The chemical problem at this site is a surface that mixes opposite charges with modest hydrophobic patches, spread over helices and loops. Burying a charged group costs it its water, so a binder must supply a partner in return. The target is a DUF3969 family protein from Eubacteriales, possibly a single domain of it, and the binder is an antibody Fv.

Target: MFMNFLDNIISENEEKILLINIVGVLETLRKGNLSINEAEKFLFSPYFINKLKRGDCNYEIIDILERGCELEDIASLLPQNLEKNIMELKEQALKVIKKYPKFENKFWV

Starting Fv: VH: QVQLVQSGAEVKKPGASVKVSCKASGYSFTVYEIHWVRQAPGQGLEWMGYIFPYNGETEYNQKFKDRVTMTRDTSTSTVYMELSSLRSEDTAVYYCARETFSSRSFDYWGQGTLVTVSS VL: DVVMTQSPLSLPVTLGQPASISCRSSQSLVRRHGRTFLHWFQQRPGQSPRRLIYKVSDRASGVPDRFSGSGSGTDFTLKISRVEAEDVGVYYCSQSSELPYTFGGGTKVEIK

The two are predicted to dock like this:
């Protein structure tokens, strides 16, 4: 499932799933149950973002992921700003999700 | 805050090579592509190619493919563009520029490096 | 390669008056989801290019609102609503919808 993201142009439903995962990662990060290093291995990877660009993924998603790649620098240089930046990215992702159609029943069966 | 600082002007003879550096600061170096664009005197802009500092992946304009090499050093946040077998028509200002994936546009440019090729 | 054609090549303008620059691509720049990677750069005399407008109409940070971009498909326009002295220079359109990236030939804006 994840390997197909990297090899192919992703669908509108897959873009919505990606956004839901971004929100989940950001909230888990904010609660301290995921490290920034783990988030980078999962989603905030320049390699992954490059593949999404090549597949013409929604630029709004790409923007969130690029900003997610900056979180380690924020944590190192301006740690008091980290939670604010995580919350801003999460809210950005939630706004983008609203633009996507509802899932059909068959998607998860 | 984001800066791209290039190496100084160069004078070369035909057939030589030149290597221009571009040192990046103020952002996460490996996240964004660095592109090279040149401008001959009194002329427009010409895209030469890019390097992706994360893994060193490159893409070159076919016009330059056999003569251009782009590399990076992540420890110094620096990219390099080397152009070999120089001709007089390679006289130009060479710019490095940062591209974000989301915009696919050059949001920050280096100051430019004049390379003069003369006998 | 996508050919980008600008007009006019030279644009003398009276200070405080509007200016309009045209850019045409040899093929559609539209990508998935209607995305169009058409950009405008300004190069003041003796300076590096700077980004003015990206993705047709998005104004770059620090660019005054007198600059606007519009267009679709193959036809694009940069407008300056009231030209100021610091607007002198050469303006380039560019496309990044397809490799190799290509630029228009430039439009030199001068004050009359």
């Amino acid at each position: 499932m994840f390997m197909n993201f990297l090899d192919n142009i992703i669908s509108e439903n897959e873009e919505k799933i990606l956004l839901i995962n971004i929100v989940g990662v950001l909230e888990t990060l904010r609660k301290g149950n995921l490290s920034i290093n783990e988030a980078e291995k999962f989603l905030f990877s320049p390699y992954f973002i490059n593949k999404l660009k090549r597949g013409d993924c929604n630029y709004e998603i790409i923007d969130i992921l690029e900003r997610g790649c900056e979180l380690e620098d924020i944590a190192s240089l301006l740690p008091q700003n980290l939670e604010k930046n995580i919350m801003e990215l999460k809210e950005q992702a939630l706004k983008v999700i609203k633009k996507y159609p509802k899932f059909e029943n068959k998607f998860w069966v | 805050q984001v800066q791209l600082v290039q190496s100084g002007a160069e004078v070369k003879k035909p057939g030589a090579s030149v290597k221009v550096s571009c040192k990046a600061s103020g952002y996460s170096f490996t996240v964004y592509e660095i592109h090279w664009v040149r401008q001959a005197p009194g002329q427009g802009l010409e895209w030469m190619g890019y390097i992706f500092p994360y893994n060193g992946e490159t893409e070159y304009n076919q016009k330059f493919k056999d003569r251009v090499t782009m590399t990076r050093d992540t420890s110094t946040s620096t990219v390099y563009m080397e152009l070999s077998s120089l001709r007089s028509e390679d006289t130009a200002v060479y710019y490095c520029a940062r591209e974000t994936f989301s915009s696919r546009s050059f949001d920050y440019w280096g100051q430019g490096t004049l390379v003069t090729v003369s006998s | 390669d996508v050919v980008m054609t600008q007009s006019p090549l030279s644009l003398p303008v009276t200070l405080g008056q509007p200016a309009s620059i045209s850019c045409r691509s040899s093929q559609s720049l539209v990508r998935r989801h209607g995305r169009t990677f058409l950009h405008w750069f300004q190069q003041r005399p003796g300076q590096s290019p700077r980004r003015l407008i990206y993705k047709v109409s998005d104004r770059a940070s620090g660019v005054p609102d007198r600059f606007s971009g519009s267009g679709s498909g193959t036809d694009f326009t940069l407008k300056i609503s009231r030209v100021e002295a610091e607007d002198v220079g050469v303006y380039y359109c560019s496309q990044s919808s397809e490799l190799p990236y290509t630029f228009g030939g430039g439009t030199k804006v001068e004050i009359k």

All structures and changes in binding here are computed, and no experiment has checked them. Numbering is sequential along each chain. Binder residues are marked VH or VL, and unmarked residues belong to the target. Each mutant is compared with the template, the best design so far. The first template is the starting Fv, which the modelling cannot place reliably on the target.

## Mutant 1: VH Y50S and F52Y

These CDR-H2 changes remove one aromatic ring and add a hydroxyl to another. Neither original residue has contacts we can trust. The pair is flagged as probably binding more loosely than the template, which stays. The mutant also lacks a reliable placement, so no contact explains the result.

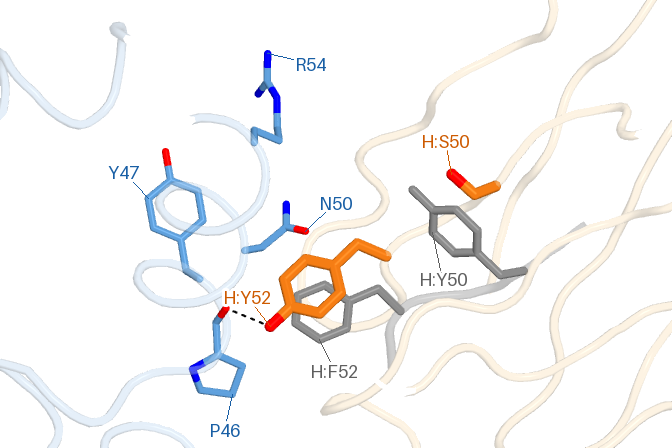
VH Y50S and F52Y near Pro46, Tyr47, Asn50 and Arg54, with old side chains in gray, new ones in orange and target residues in blue. These views use one predicted model apiece and draw its polar contacts as dashes; a bond that most other predictions lack is treated as absent in the text.

## Mutant 2: VH Y32F and S102R

One change strips a hydroxyl from CDR-H1, and the other puts a long cation in CDR-H3. The old contacts are again unknown. Carrying both, the Fv is predicted to be a weaker binder, and neither is kept. Its position remains uncertain, leaving the cause open.

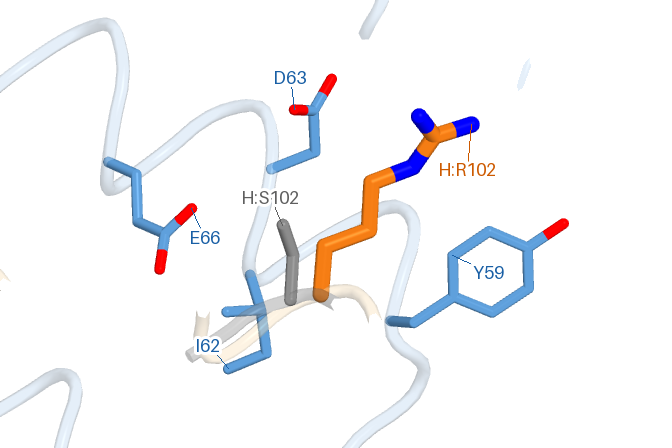
VH S102R with Tyr59, Ile62, Asp63 and Glu66.

## Mutant 3: VH V31G

VH Val31, whose partners cannot yet be assigned, loses its side chain in CDR-H1. The mutant underperforms the template in the prediction and is dropped. Glycine offers less nonpolar surface and more backbone freedom, but without a settled complex we cannot say whether either matters.

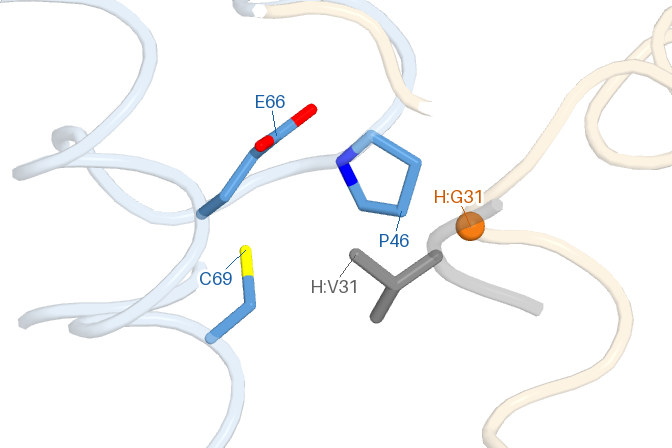
VH V31G with Pro46, Glu66 and Cys69.

## Mutant 4: VH F101Y

This change adds a hydroxyl to VH Phe101 in CDR-H3, another residue without known contacts. It renders the Fv more potent in predicted binding, and the mutant becomes the template.

A credible complex now appears, with VH Tyr101 lying against the helical residues Ile49, Asn50, Lys53, Ile62 and Glu66. A ring with a polar tip plausibly suits this partly greasy, partly charged surface, although no specific hydrogen bond accounts for the gain.

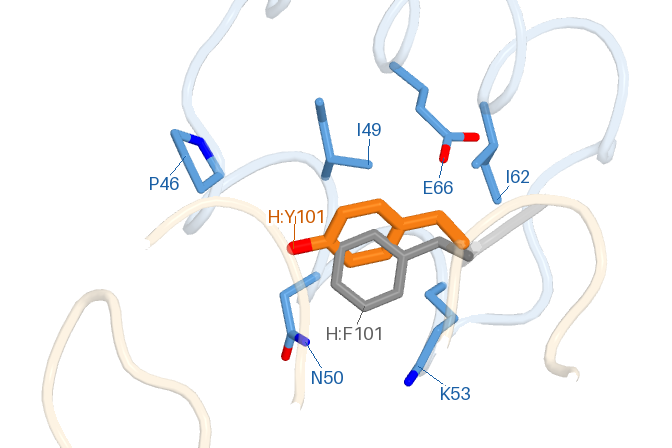
VH F101Y with Ile49, Asn50, Lys53, Ile62 and Glu66.

## Mutant 5: VH F52P and Y101R, VL R31H

In the template, VH Phe52 rests against Pro46, Tyr47 and Asn50, VH Tyr101 occupies the patch just described, and VL Arg31 in CDR-L1 forms a salt bridge with Asp56. The computed verdict on replacing all three is greatly reduced binding, so the template stands.

The Fv no longer has a dependable position. Losing two rings and a salt bridge could well explain this, but the damage cannot be apportioned.

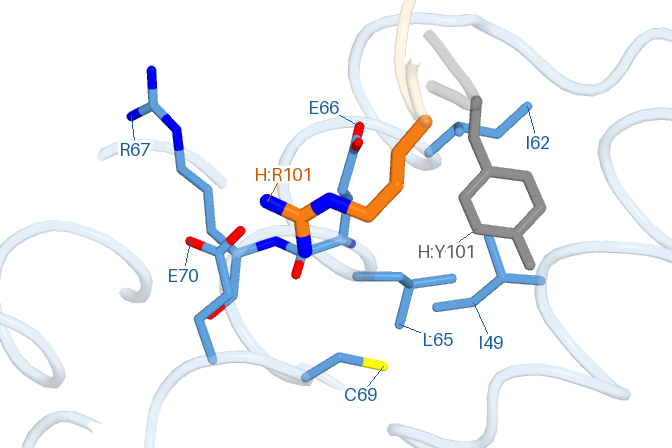
VH Y101R, laid onto the template's pose, with Ile49, Ile62, Glu66 and Glu70.

## Mutant 6: VH Y32H and VL R35Q

VH Tyr32 hydrogen-bonds to Glu66 and Glu70, while VL Arg35 in CDR-L1 leans on Tyr59. The two changes leave the modelled hold on the target tighter, and both enter the template.

VH His32 keeps the bond to Glu66 but not Glu70. VL Gln35 stays against Tyr59 and hydrogen-bonds to the backbone of Asp56, Cys57 and Tyr59. Elsewhere, VH Ser28 bonds to Glu70 and Asp73, VL Lys55 meets Tyr59, and VL Arg32 gives up its bond to the Asp56 backbone. An amide both donates and accepts hydrogen bonds, which may suit this exposed backbone, but neither change is tested alone.

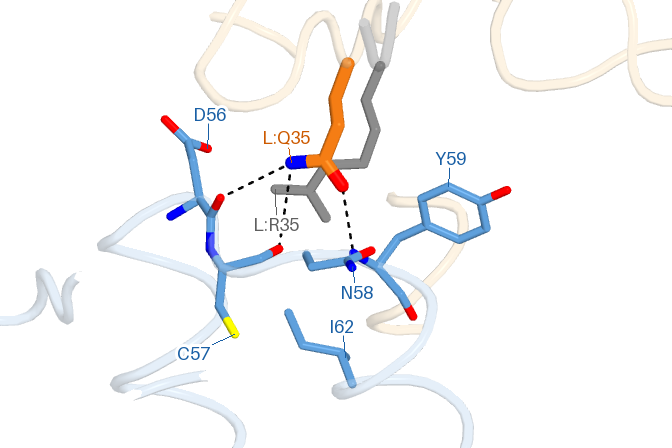
VL R35Q with Asp56, Cys57, Asn58 and Tyr59.

## Mutant 7: VH Y101K

Lysine replaces VH Tyr101, which touches Ile49, Asn50, Lys53, Ile62 and Glu66 and bonds to Glu66 through its backbone. The mutant is probably indistinguishable from the template in binding, so tyrosine stays.

VH Lys101 retains the backbone bond and lies along Ile49, Asn50 and Lys53, while VH Ser102 picks up Ile62 and a backbone bond to Glu66. A few CDR-H1 and CDR-H2 contacts fade. Lysine's methylene chain apparently stands in for much of the ring.

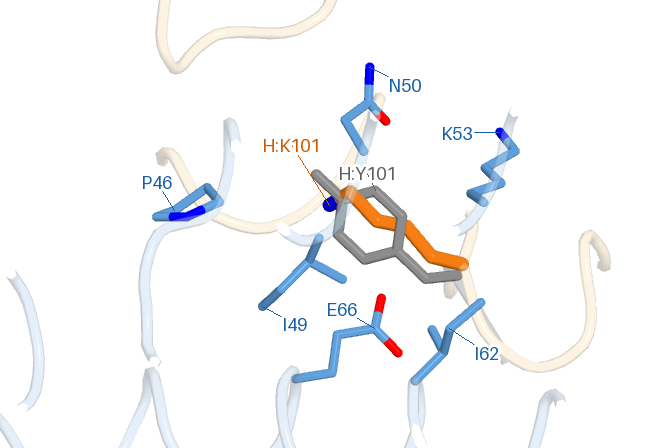
VH Y101K with Ile49, Asn50, Lys53, Ile62 and Glu66.

## Mutant 8: VH Y27K, S28T and Y101K

The same lysine now comes with two CDR-H1 changes. VH Tyr27 only grazes Glu70 and Asp73, VH Ser28 hydrogen-bonds to both, and VH Tyr101 sits as before. With all three changes, the Fv is probably a stronger binder, and it becomes the template.

VH Lys27 forms a salt bridge with Glu70, whereas VH Thr28 merely brushes Cys69 and Asp73. VH Lys101 hydrogen-bonds to Asn50, and VH Ser102 again meets Ile62 and bonds to Glu66 through its backbone. Since Y101K alone looks neutral, the CDR-H1 pair probably makes the difference, perhaps by bringing a cation to an acidic stretch of helix. Its two members are not separated.

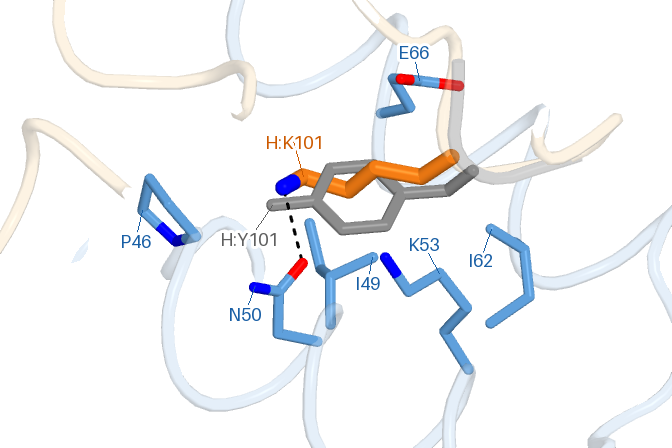
VH Y101K with Pro46, Ile49, Asn50 and Glu66.

## Mutant 9: VH S102G

VH Ser102 fits against Ile62 and Asp63, with its backbone bonded to Glu66. Glycine here is predicted to underperform the template and is not kept.

VH Gly102 makes only glancing contact with Tyr59, Ile62 and Asp63, and the Glu66 bond is gone. Serine's small side chain probably helps seat the loop so that its backbone can reach the carboxylate.

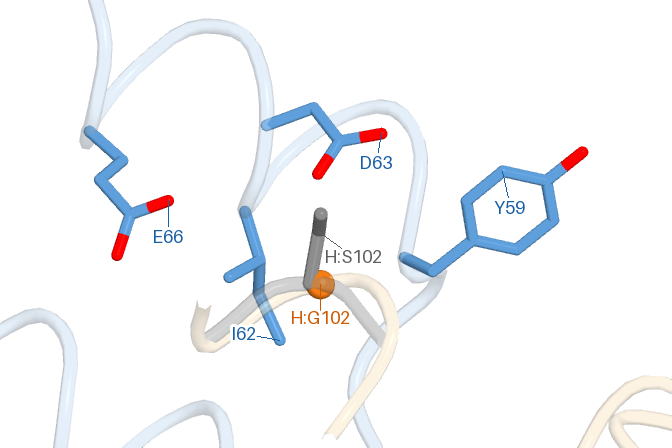
VH S102G with Tyr59, Ile62, Asp63 and Glu66.

## Mutant 10: VH F52Y and R104I

VH Phe52 covers Pro46, Tyr47 and Asn50. VH Arg104 in CDR-H3 lies along Lys53, bonds to its backbone and pairs with Asp56. The changes make the Fv far less potent in predicted binding, and both are discarded.

No reliable complex remains. Isoleucine can supply neither of arginine's polar interactions, which makes it a natural suspect. However, F52Y also appears in the weaker mutant 1 and may share the blame.

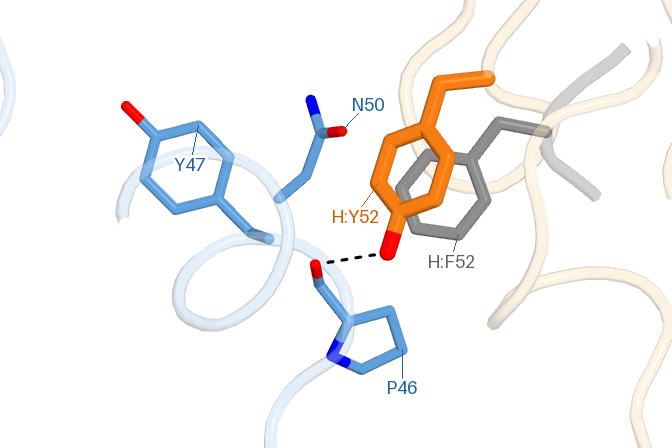
VH F52Y with Pro46, Tyr47 and Asn50.

## Mutant 11: VL R32T and F37Y

VL Arg32 in CDR-L1 pairs with Glu15, bonds to the backbone of Ile10 and Gly55, and touches Asp56. VL Phe37 has no lasting target contact. The predicted verdict is sharply reduced binding, and the template is unchanged.

VL Thr32 touches Ile9 and hydrogen-bonds to Asp56 but makes none of arginine's bonds. VL His33 also loses its bond to Glu15, and VL Gln35 its bond to the Asp56 backbone. A short, neutral residue probably cannot hold this network together. VL Tyr37 stays off the target, though an indirect effect is possible.

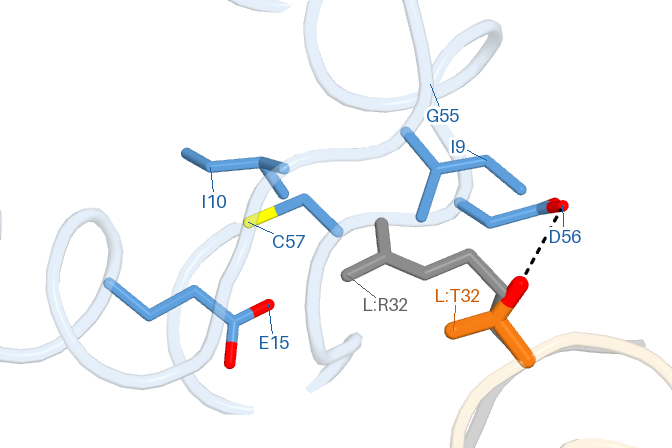
VL R32T with Ile9, Ile10, Glu15, Gly55 and Asp56.

## Mutant 12: VH S102L

Leucine brings hydrophobic bulk to the place where VH Ser102 meets Ile62, Asp63 and Glu66. It leaves the computed hold much looser, and serine stays.

VH Leu102 still touches Ile62 and Asp63, but the backbone bond to Glu66 disappears. VH His32 loses Glu66 too, and VH Val31 leaves Cys69. A new salt bridge from VH Glu99 to Arg54 does not compensate. Taken with glycine, this suggests a snug space where either more or less bulk disturbs the bonding to Glu66.

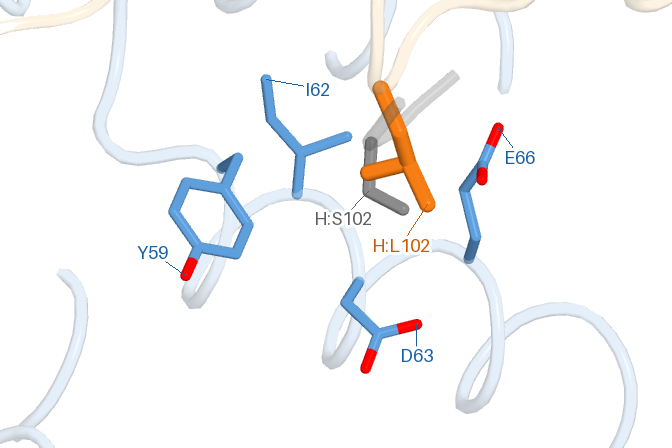
VH S102L with Tyr59, Ile62, Asp63 and Glu66.

## Mutant 13: VL Q35D

VL Gln35 bonds to the backbone of Asp56, Cys57 and Tyr59 and rests against Asn58 and Tyr59. Aspartate is flagged as probably binding far more loosely, and it is not adopted.

VL Asp35 keeps only the Tyr59 contact, although VL Arg32 regains its bond to the Asp56 backbone. Aspartate is shorter, cannot donate hydrogen bonds to carbonyls and brings negative charge near Asp56, all plausible reasons for the loss.

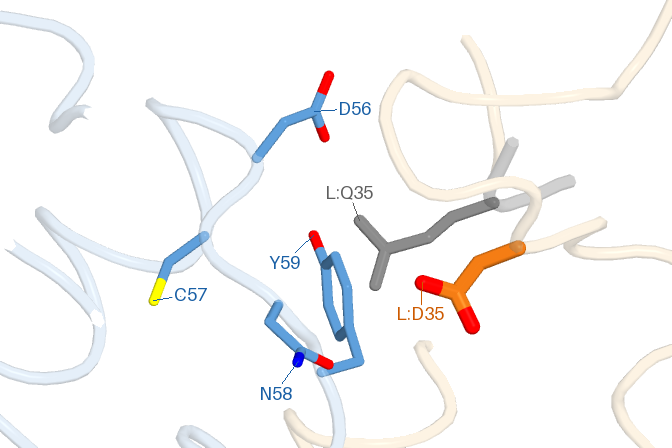
VL Q35D with Asp56, Cys57, Asn58 and Tyr59.

## Mutant 14: VH T100L and S102K, VL R32P

VH Thr100 in CDR-H3 scarcely reaches Glu66, VH Ser102 holds it through the backbone, and VL Arg32 links Glu15, Ile10 and Gly55. Carrying these changes, the Fv is expected to be a much weaker binder, so the template remains.

VH Leu100 is still peripheral. VH Lys102 gains a salt bridge with Asp63 but loses the Glu66 bond, as does VH His32. VL Pro32 makes none of arginine's bonds, and VL His33 releases Glu15. One new ion pair seemingly cannot repay two disrupted networks, though each change's share is unknown.

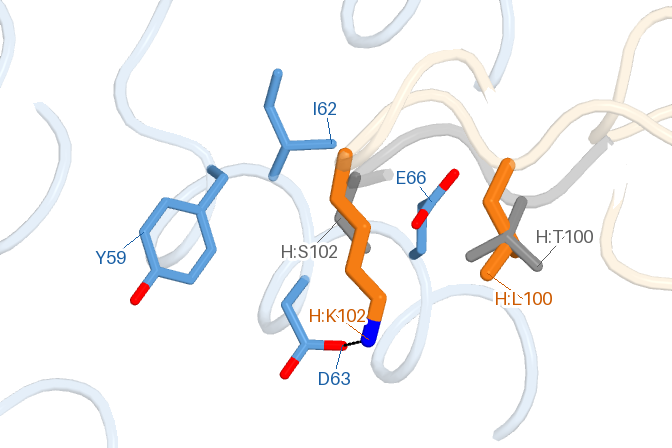
VH T100L and S102K with Tyr59, Ile62, Asp63 and Glu66.

## Mutant 15: VH K27F and E57D, VL R31N

Each old residue makes a salt bridge: VH Lys27 with Glu70, VH Glu57 in CDR-H2 with Arg54, and VL Arg31 with Asp56. The set falls far short of the template in predicted binding and is dropped.

The modelling cannot settle on a complex. Two charges are removed and the third is shortened, so lost ion pairing is a reasonable explanation, without singling out any one pair.

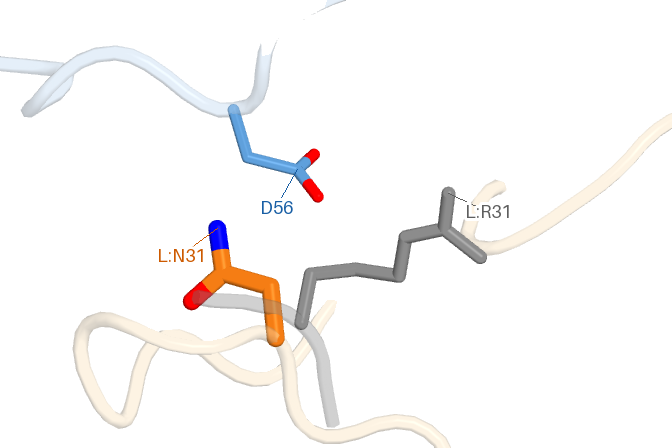
VL R31N with Asp56.

## Mutant 16: VH K101R and VL R31F

VH Lys101 touches Ile49 and bonds to Asn50 and Glu66, while VL Arg31 pairs with Asp56. These changes render the Fv far less potent in modelled binding, and neither is kept.

The placement again becomes unreliable. Phenylalanine cannot balance Asp56, and a broad guanidinium may fit poorly where lysine sits. Every mutant that replaces VL Arg31 loses its defined position, but each also carries other changes.

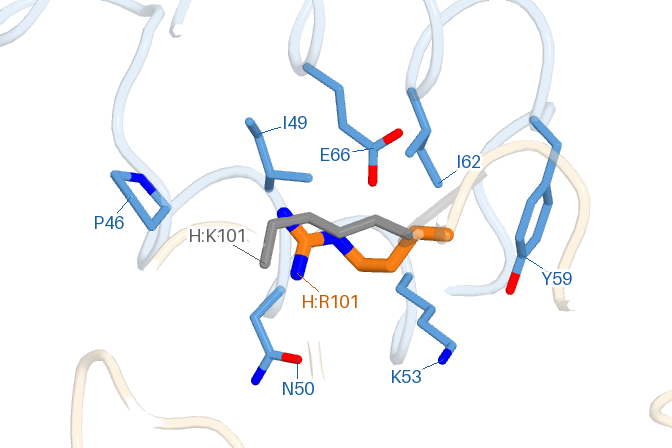
VH K101R with Ile49, Asn50, Lys53 and Glu66.

## Mutant 17: VH R104K and VL R32K

Both changes preserve charge. VH Arg104 pairs with Asp56 and bonds to the Lys53 backbone, while VL Arg32 pairs with Glu15 and bonds to the Ile10 and Gly55 backbone. The computed verdict is greatly reduced binding, and the arginines stay.

Both salt bridges survive, as does the Ile10 bond, but the bonds to Lys53 and Gly55 vanish. Arginine's planar guanidinium can serve a carboxylate and backbone carbonyls at once, which lysine probably does less well. The two changes cannot be weighed separately.

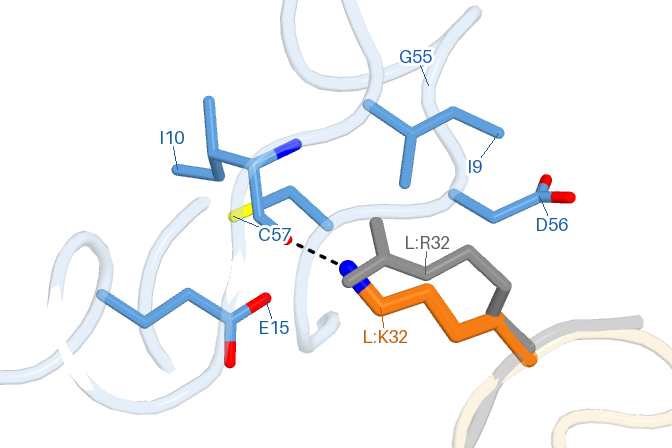
VL R32K with Ile10, Glu15, Gly55 and Asp56.

## What the target asks of a binder

The best design is mutant 8, which carries VH Y27K, S28T, Y32H and F101K and VL R35Q relative to the start. It has a confidently modelled interface and is predicted to bind far better than the starting Fv.

Final Fv: VH: QVQLVQSGAEVKKPGASVKVSCKASGKTFTVHEIHWVRQAPGQGLEWMGYIFPYNGETEYNQKFKDRVTMTRDTSTSTVYMELSSLRSEDTAVYYCARETKSSRSFDYWGQGTLVTVSS VL: DVVMTQSPLSLPVTLGQPASISCRSSQSLVRRHGQTFLHWFQQRPGQSPRRLIYKVSDRASGVPDRFSGSGSGTDFTLKISRVEAEDVGVYYCSQSSELPYTFGGGTKVEIK

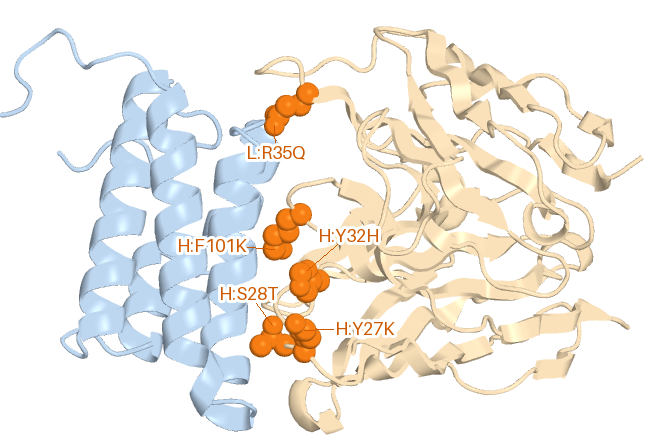
The whole final complex, with the target in pale blue, the binder in pale orange and side chains that differ from the start as orange spheres.

The predictions favor cations facing the target's acids: lysine at VH 27 for Glu70, and arginines at VH 104 and VL 31 for Asp56 and at VL 32 for Glu15. In the model, VH Glu33, Glu57 and Glu99 answer Lys53 and Arg54, while VH Phe52 and Tyr54 cover Pro46 and Tyr47, although none of these is tested alone.

Around Glu66, the predictions favor tyrosine or lysine at VH 101 and a small serine at VH 102, with VH His32 supplying another hydrogen bond. The backbone from Asp56 to Tyr59 is best served by a neutral amide at VL 35.

The clearest things to avoid are glycine or leucine at VH 102, aspartate at VL 35 and glycine at VH 31, each predicted to weaken binding by itself. Replacing the interface arginines also looks costly, even with lysine, though that evidence comes only from combined changes.